Nanobody variants against an ASCH domain protein

The target is an ASCH domain-containing protein from Candidatus Pacearchaeota.

Target sequence: MKIKSSKPIGKIVKGDKMKVNGKELVVDAHYVFEDYKTTKEMLIELYDPKAKEDAGDFQLRYFDDQVEDTIKFYELKVIVYEDVEIKSLEW

Starting nanobody, numbered sequentially along the chain: QLQLVESGGGLVQAGGSLRLSCTASGSYYRIGWFRQGPGKEREFVAVIKSSTGRKYYVDSVKGRFTISRDNAKNTLYLQMNSLKSEDTAVYYCAAVTRWGGFDYDYWGKGTRVTVSS

Backbone model:
């Protein structure tokens, strides 16, 4: 997995752009999904602004104490999010 | 706790139109319509994501059904056009209330739609 960052992942906000596996996505929201005291599972909502209806809805999830080791990317398939391997991630 | 109340079901001839409504008592992450036909399993029909307004449909209804919202009334609609006998089902409003989740944890009691030939 190749990661290129212009700022800490925790500073990503609505309207920012991210590129995942070469696809340019827009951040819709960034929030705590689950707080485990010693770490937080964070969630970034992403969408493809060029996608047709029924496509282009994604999530990144990571634990904020081990970002690179825990970050995972999901694509919405109909009504469930499915895991997608991250090959490259840039912001 | 979120409550979902459907209305607008009825008997309609094939080729006709019907509009379903679902009033929600609170907030949600995603909300949509499912249906269960006679002797069939419950199936997804359409959903809207609250934050972006993006809409998703099962292929069999694309171009015929339109999901929409009135945010001021916290009401979800399903406009059903060009109805077919295969659209006969109990239609359920359902919501995902955990942000980021995909589990539909609240369901209405349903409204029956019968399409006659």
């Amino acid at each position: 997995m190749k990661i290129k960052s212009s700022k800490p992942i925790g500073k990503i906000v609505k309207g920012d752009k991210m590129k995942v596996n070469g696809k340019e996505l827009v951040v819709d929201a960034h929030y705590v999904f689950e707080d485990y005291k010693t770490t937080k599972e964070m969630l970034i909502e992403l969408y493809d602004p060029k996608a047709k209806e029924d496509a282009g809805d994604f999530q990144l999830r990571y634990f904020d104490d081990q970002v690179e080791d825990t970050i995972k990317f999901y694509e919405l398939k109909v009504i469930v999010y499915e895991d997608v391997e991250i090959k490259s991630l840039e912001w | 706790q979120l409550q979902l109340v459907e209305s607008g079901g009825g008997l309609v001839q094939a080729g006709g139109s019907l509009r379903l409504s679902c009033t929600a008592s609170g907030s949600y992450y995603r909300i949509g319509w499912f249906r269960q036909g006679p002797g069939k399993e419950r199936e997804f029909v359409a959903v809207i994501k609250s934050s972006t307004g993006r809409k998703y449909y099962v292929d069999s209804v694309k171009g015929r059904f339109t999901i929409s919202r009135d945010n001021a009334k916290n009401t979800l609609y399903l406009q059903m056009n060009s109805l077919k006998s295969e659209d006969t089902a109990v239609y359920y409003c359902a919501a995902v209330t955990r942000w980021g989740g995909f589990d539909y944890d609240y369901w209405g009691k349903g409204t029956r739609v019968t399409v006659s030939s």

The structures here are computed, so every effect on binding is a prediction rather than a measurement.

What happens if the starting binder takes R30V, K55R and R98W?

Prediction: The variant ranks lower, with no reliable placement on the target. The binder's Arg30 and Arg98 form salt bridges with target Asp57 and Glu34, respectively, which valine and tryptophan cannot do. Binder Lys55 only grazes the surface, so the lost charges are the likelier cause.

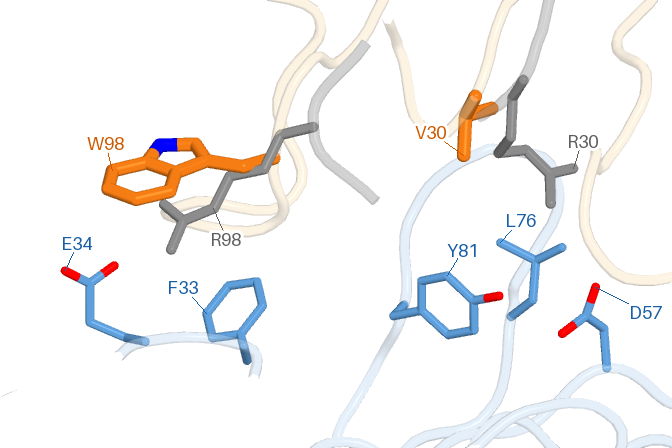
R98W and R30V are shown near target Phe33, Glu34 and Asp57, with old side chains gray, new ones orange and target residues blue. These views use one predicted model apiece and draw its polar contacts as dashes; only those that persist from model to model count as bonds in the text.

How does the starting design respond to Y29L, T52E and R98L?

Prediction: Predicted binding is weaker, and the binding geometry becomes uncertain. Leucines cannot supply binder Tyr29's hydrogen bonds to target Glu45, Gln59 and Tyr81, or binder Arg98's salt bridge. T52E also puts an acid where threonine rests against target Asp28. Any of these could contribute.

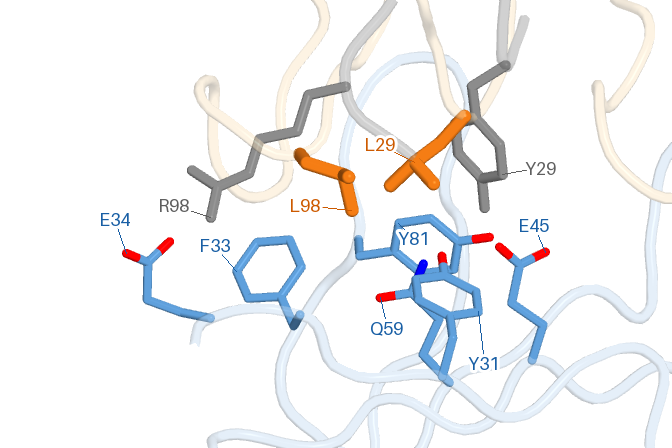
Y29L and R98L appear with target Glu34, Glu45, Gln59 and Tyr81.

What about G101M and Y104F, in the binder's third variable loop, CDR3?

Prediction: The pair ranks higher and becomes the best design so far. Binder Met101 lies against target Phe33, which glycine hardly reaches, while binder Arg98 stops packing there. Binder Phe104 has no steady contact, where tyrosine brushes target Ile79. Nonpolar contact from methionine may help, but neither change is tested alone.

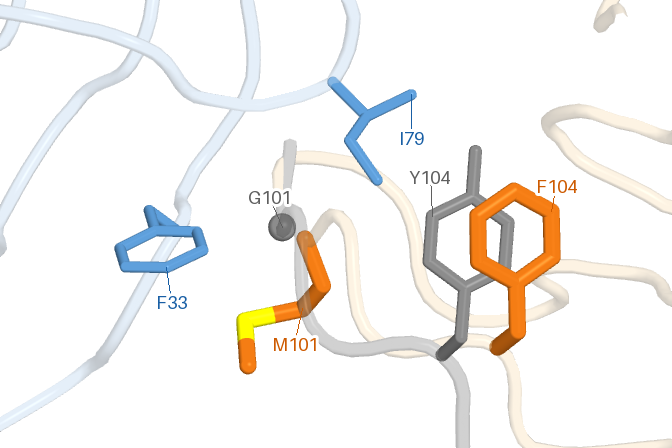
G101M and Y104F are drawn with target Phe33 and Ile79.

With that pair in place, what do V47L and K49H do?

Prediction: They bring a large predicted loss, and no dependable complex emerges. Binder Lys49, in CDR2, bridges to target Asp28, Glu45 and Asp57, and the shorter, mostly neutral histidine probably serves this acidic cluster poorly. Binder Val47 only skims target Ile79, though its replacement may also matter.

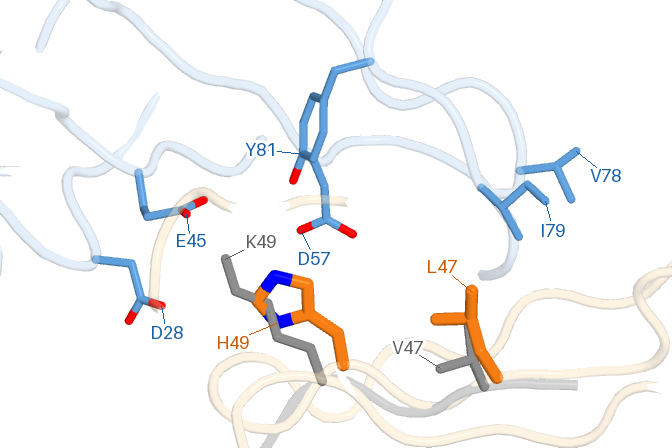
K49H and V47L are shown with target Asp28, Glu45, Asp57 and Ile79.

Where does a variant with S51R and F102T land?

Prediction: It ranks far lower and cannot be placed with confidence. Binder Ser51 hydrogen-bonds to target Asp28, and binder Phe102 rests on target Leu76, Ile79 and Tyr81. One change adds bulk and charge while the other removes a ring, and this step cannot separate them.

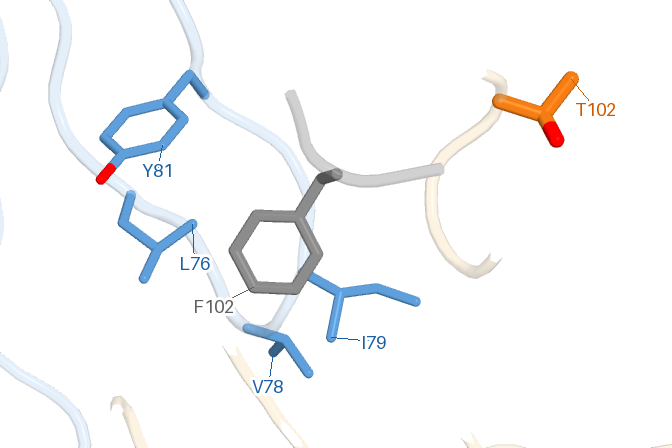
F102T is laid onto the earlier design's pose beside target Leu76, Ile79 and Tyr81.

What follows from K49S together with W99F?

Prediction: The pair is predicted to destabilize the complex severely, leaving its arrangement unresolved. Serine cannot replace binder Lys49's salt bridges, and phenylalanine offers a smaller ring where binder Trp99 meets target Tyr31. A second large loss without the lysine suggests that its charge matters.

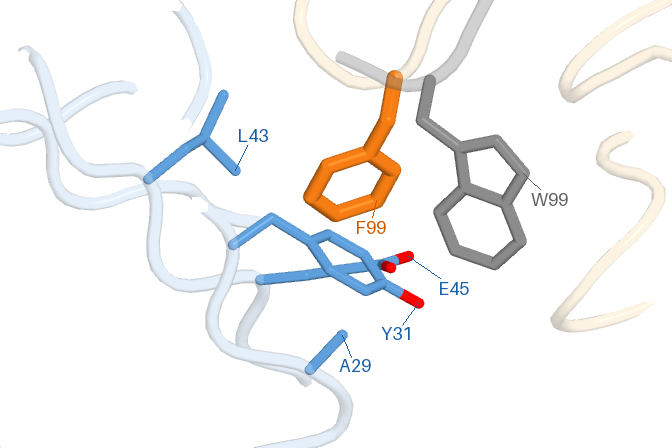
W99F appears near target Tyr31, Leu43 and Glu45.

And what does F102T do by itself?

Prediction: Predicted binding is stronger, and the change is kept. Binder Thr102 retains the ring's contacts with target Ile79 and Tyr81 and trades Leu76 for Val80. Binder Arg30 now covers target Leu76, while binder Lys49 exchanges its bridge to target Asp28 for a hydrogen bond to Tyr81. A compact residue may let its neighbors settle, and the earlier paired loss now points to S51R.

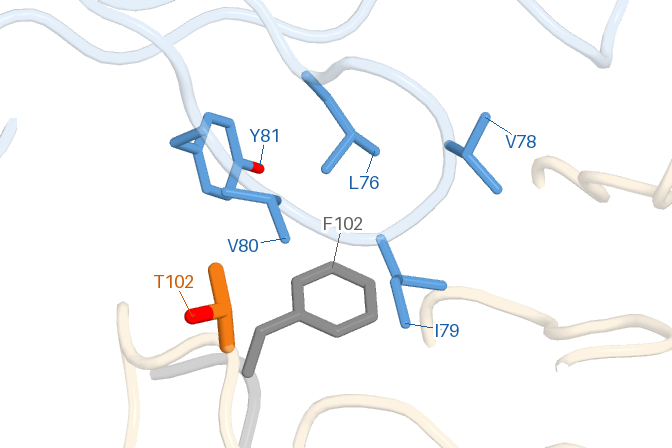
F102T is shown among target Leu76, Ile79, Val80 and Tyr81.

How do V96I and W99P fare in CDR3?

Prediction: The variant ranks far lower, without a trustworthy pose. Binder Val96 has no stable target contact, whereas binder Trp99 leans on target Tyr31. Proline removes that aromatic surface and restricts the backbone, and isoleucine might disturb the base of the loop.

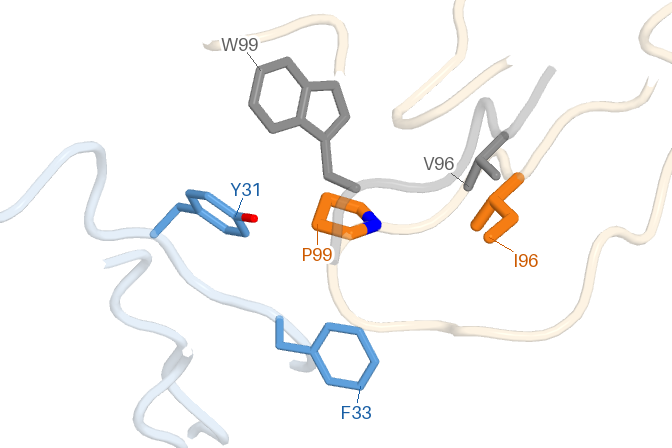
W99P and V96I are drawn with target Tyr31 and Phe33.

What if the changes are R30K and W99G?

Prediction: Predicted binding is much weaker, and the new contacts cannot be read reliably. Binder Arg30 currently rests on target Leu76 and hydrogen-bonds to the backbone of target Val78. Lysine keeps its charge but not its flat, branched tip, while glycine leaves no side chain for target Tyr31. Either could be costly.

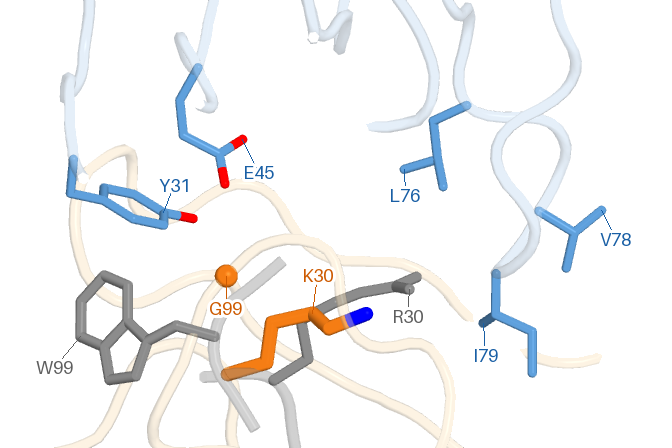
W99G and R30K appear with target Tyr31, Leu76 and Val78.

What comes of R54F combined with M101G?

Prediction: This is a predicted gain, and both changes carry forward. At binder position 54, arginine's hydrogen bonds to the backbone of target Lys52 and Ala55 give way to ring contacts with target Tyr47 and Gly56. With glycine restored, binder Arg98 again packs against target Phe33, bonds to its backbone and bridges to Glu34. That recovery could matter as much as the new ring.

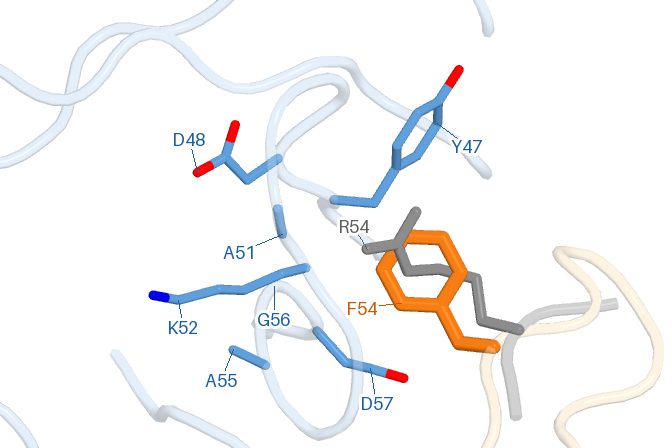
R54F is shown beside target Tyr47, Lys52, Ala55 and Gly56.

How does this design take R30Y, K49S and F54K?

Prediction: It ranks far lower, with no convincing bound arrangement. The changes remove binder Arg30 from beside target Leu76, binder Lys49 from target Glu45 and Asp57, and the ring from target Tyr47. A new lysine elsewhere in CDR2 apparently cannot compensate, suggesting that the placement of charge matters.

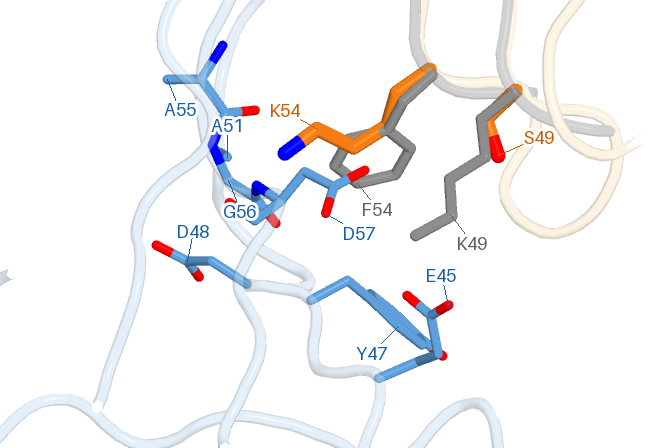
F54K and K49S are overlaid on the earlier design's pose near target Glu45, Tyr47 and Asp57.

What is the effect of T102Y alone?

Prediction: The predicted loss is large. Binder Thr102 sits against target Tyr81, but tyrosine, despite its size, only brushes target Ile79 and Tyr81. Since phenylalanine also ranks below threonine, a ring probably fits awkwardly here, and the added hydroxyl may worsen the fit.

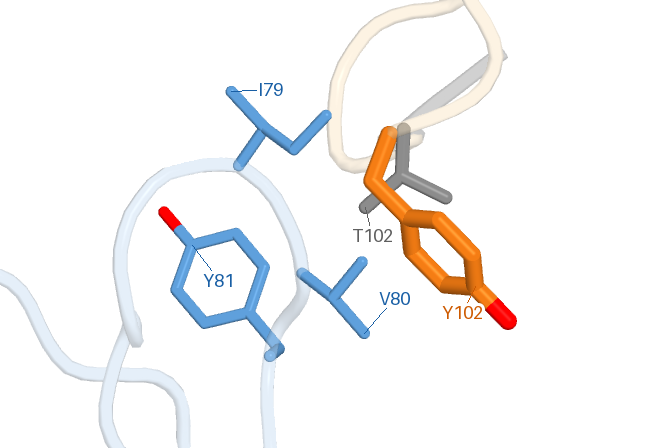
T102Y is drawn with target Ile79, Val80 and Tyr81.

What happens with S51W and W99A?

Prediction: They are predicted to destabilize the complex greatly. Binder Trp51 contacts target Tyr31 and Glu45 in place of serine's hydrogen bond to Asp28, and binder Ala99 still touches target Tyr31, with less surface to offer. Packing against target Ala55, Gly56 and Asp57 is partly lost, so the added bulk may displace CDR2.

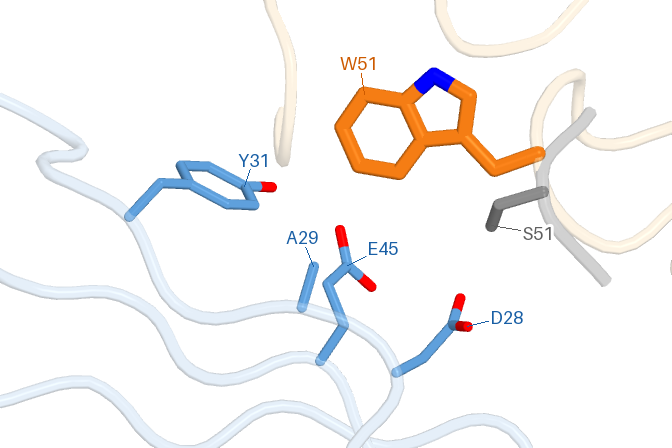
S51W appears among target Asp28, Tyr31 and Glu45.

Where does Y56M rank?

Prediction: It ranks about level with the best design so far and is not adopted. Binder Tyr56 covers target Asp54, Ala55, Asp57, Leu76 and Val78, of which methionine keeps Asp54 and Val78. Binder Phe54 shifts from target Tyr47 and Gly56 to Asp54 and Asp57, perhaps making up the difference.

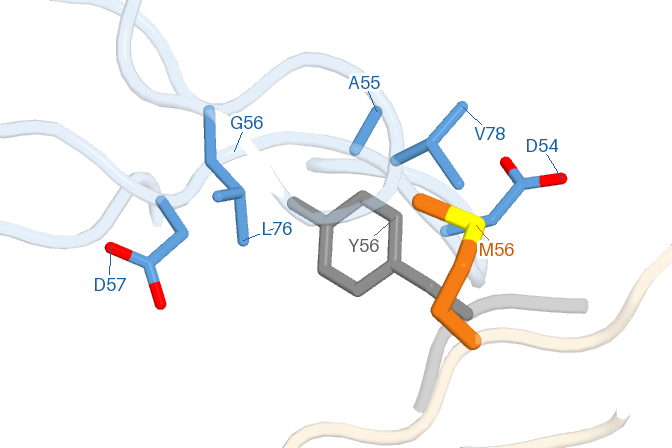
Y56M is shown with target Asp54, Asp57, Leu76 and Val78.

What do F54R and W99P do together?

Prediction: Predicted binding is weaker. Binder Arg54 replaces ring packing with hydrogen bonds to the backbone of target Asp48 and Ala55, and lies against target Asp57, which loses its salt bridge to binder Lys49. Binder Pro99 still meets target Tyr31. The missing bridge or the missing aromatic rings may outweigh the new bonds.

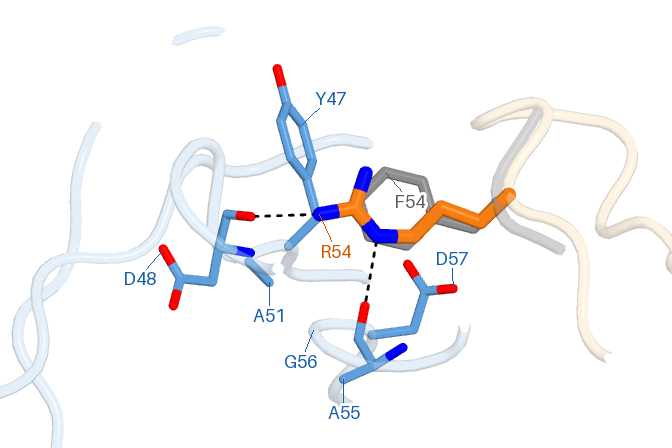
F54R is drawn near target Tyr47, Asp48, Ala55 and Asp57.

How about R98I with G100S?

Prediction: The variant ranks far lower, and its position on the target is unclear. Binder Arg98 engages target Phe33 and Glu34, while the backbone of binder Gly100 hydrogen-bonds to target Tyr31, Gln59 and Arg61. Isoleucine cannot form the salt bridge, and even serine may crowd so close an approach to the target's strands.

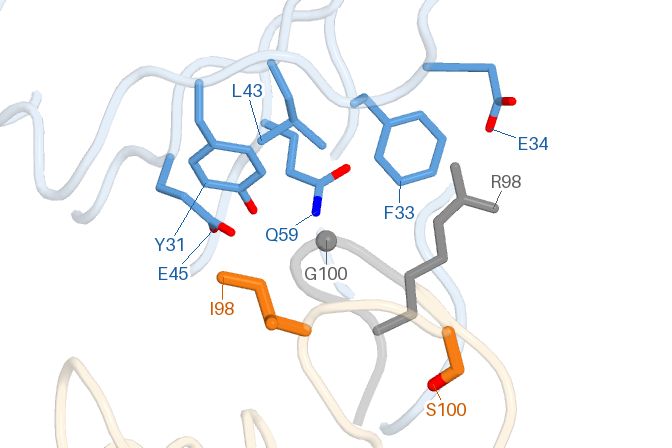
G100S and R98I are placed on the earlier design's pose with target Tyr31, Phe33, Glu34 and Gln59.

What results from Y29F, T52D and Y56N?

Prediction: A large predicted loss follows, with no credible pose. Y29F removes the hydroxyl suited to bonding with target Glu45, Gln59 and Tyr81. T52D risks repulsion from target Asp28, and Y56N puts a small polar group by target Leu76 and Val78. Their separate costs are unknown.

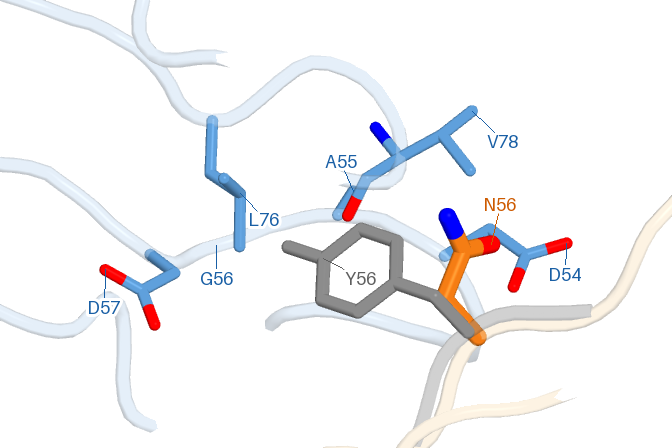
Y56N is superimposed on the earlier design's pose near target Asp54, Leu76 and Val78.

How do F54Q, Y56V and W99Y compare with the best design so far?

Prediction: They are predicted to stabilize the complex and are kept. Binder Gln54 trades ring packing for a hydrogen bond to the backbone of target Ala55. Binder Val56 retains only target Asp54 and Val78, and binder Tyr99 keeps an aromatic ring against target Tyr31. These contacts do not clearly explain the gain.

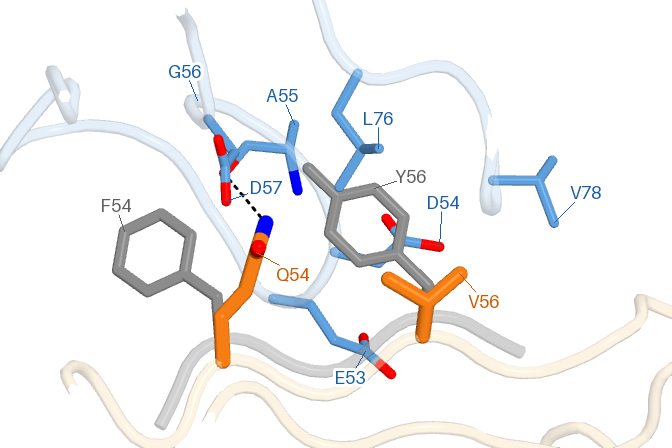
Y56V and F54Q appear with target Asp54, Ala55, Gly56 and Val78.

This variant is the best overall and ranks far higher than the start, from which it differs by R54Q, Y56V, W99Y, F102T and Y104F.

Final sequence: QLQLVESGGGLVQAGGSLRLSCTASGSYYRIGWFRQGPGKEREFVAVIKSSTGQKVYVDSVKGRFTISRDNAKNTLYLQMNSLKSEDTAVYYCAAVTRYGGTDFDYWGKGTRVTVSS

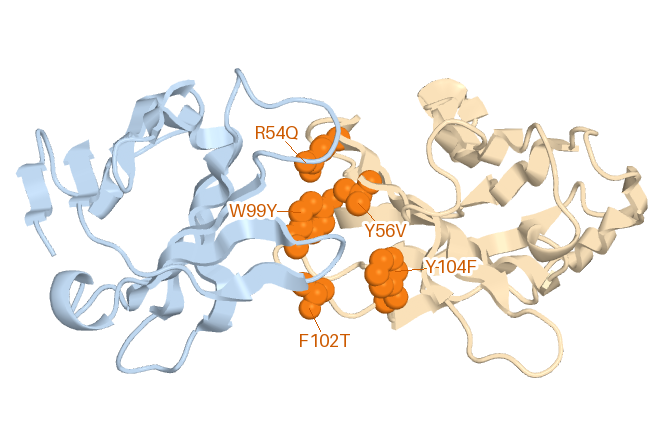
The whole final complex shows the target in pale blue, the binder in pale orange and the side chains that differ from the start as orange spheres.

What, then, does this target want? The predictions favor positive charge at binder Arg30 and Lys49, facing the acidic patch of target Asp57 and Glu45, and at binder Arg98, facing target Glu34. They also favor keeping the hydrogen bonds that binder Tyr29, Ser51 and the Gly100 backbone make to the target's strands. These preferences are inferred from combined changes.

The higher-ranking designs have tryptophan or tyrosine at binder position 99 against target Tyr31, and single changes favor compact threonine over an aromatic ring at 102, beside target Tyr81. Binder Phe34, Phe44 and Phe104 cover target Ile79 in the final model, though none is tested alone. Binder positions 54 and 56 allow more variety, with 56 keeping nonpolar surface against target Val78. The predictions argue against removing the paired positive charges, and against giving the binder bulk at 51, an acid at 52, proline, glycine or alanine at 99, or tyrosine at 102.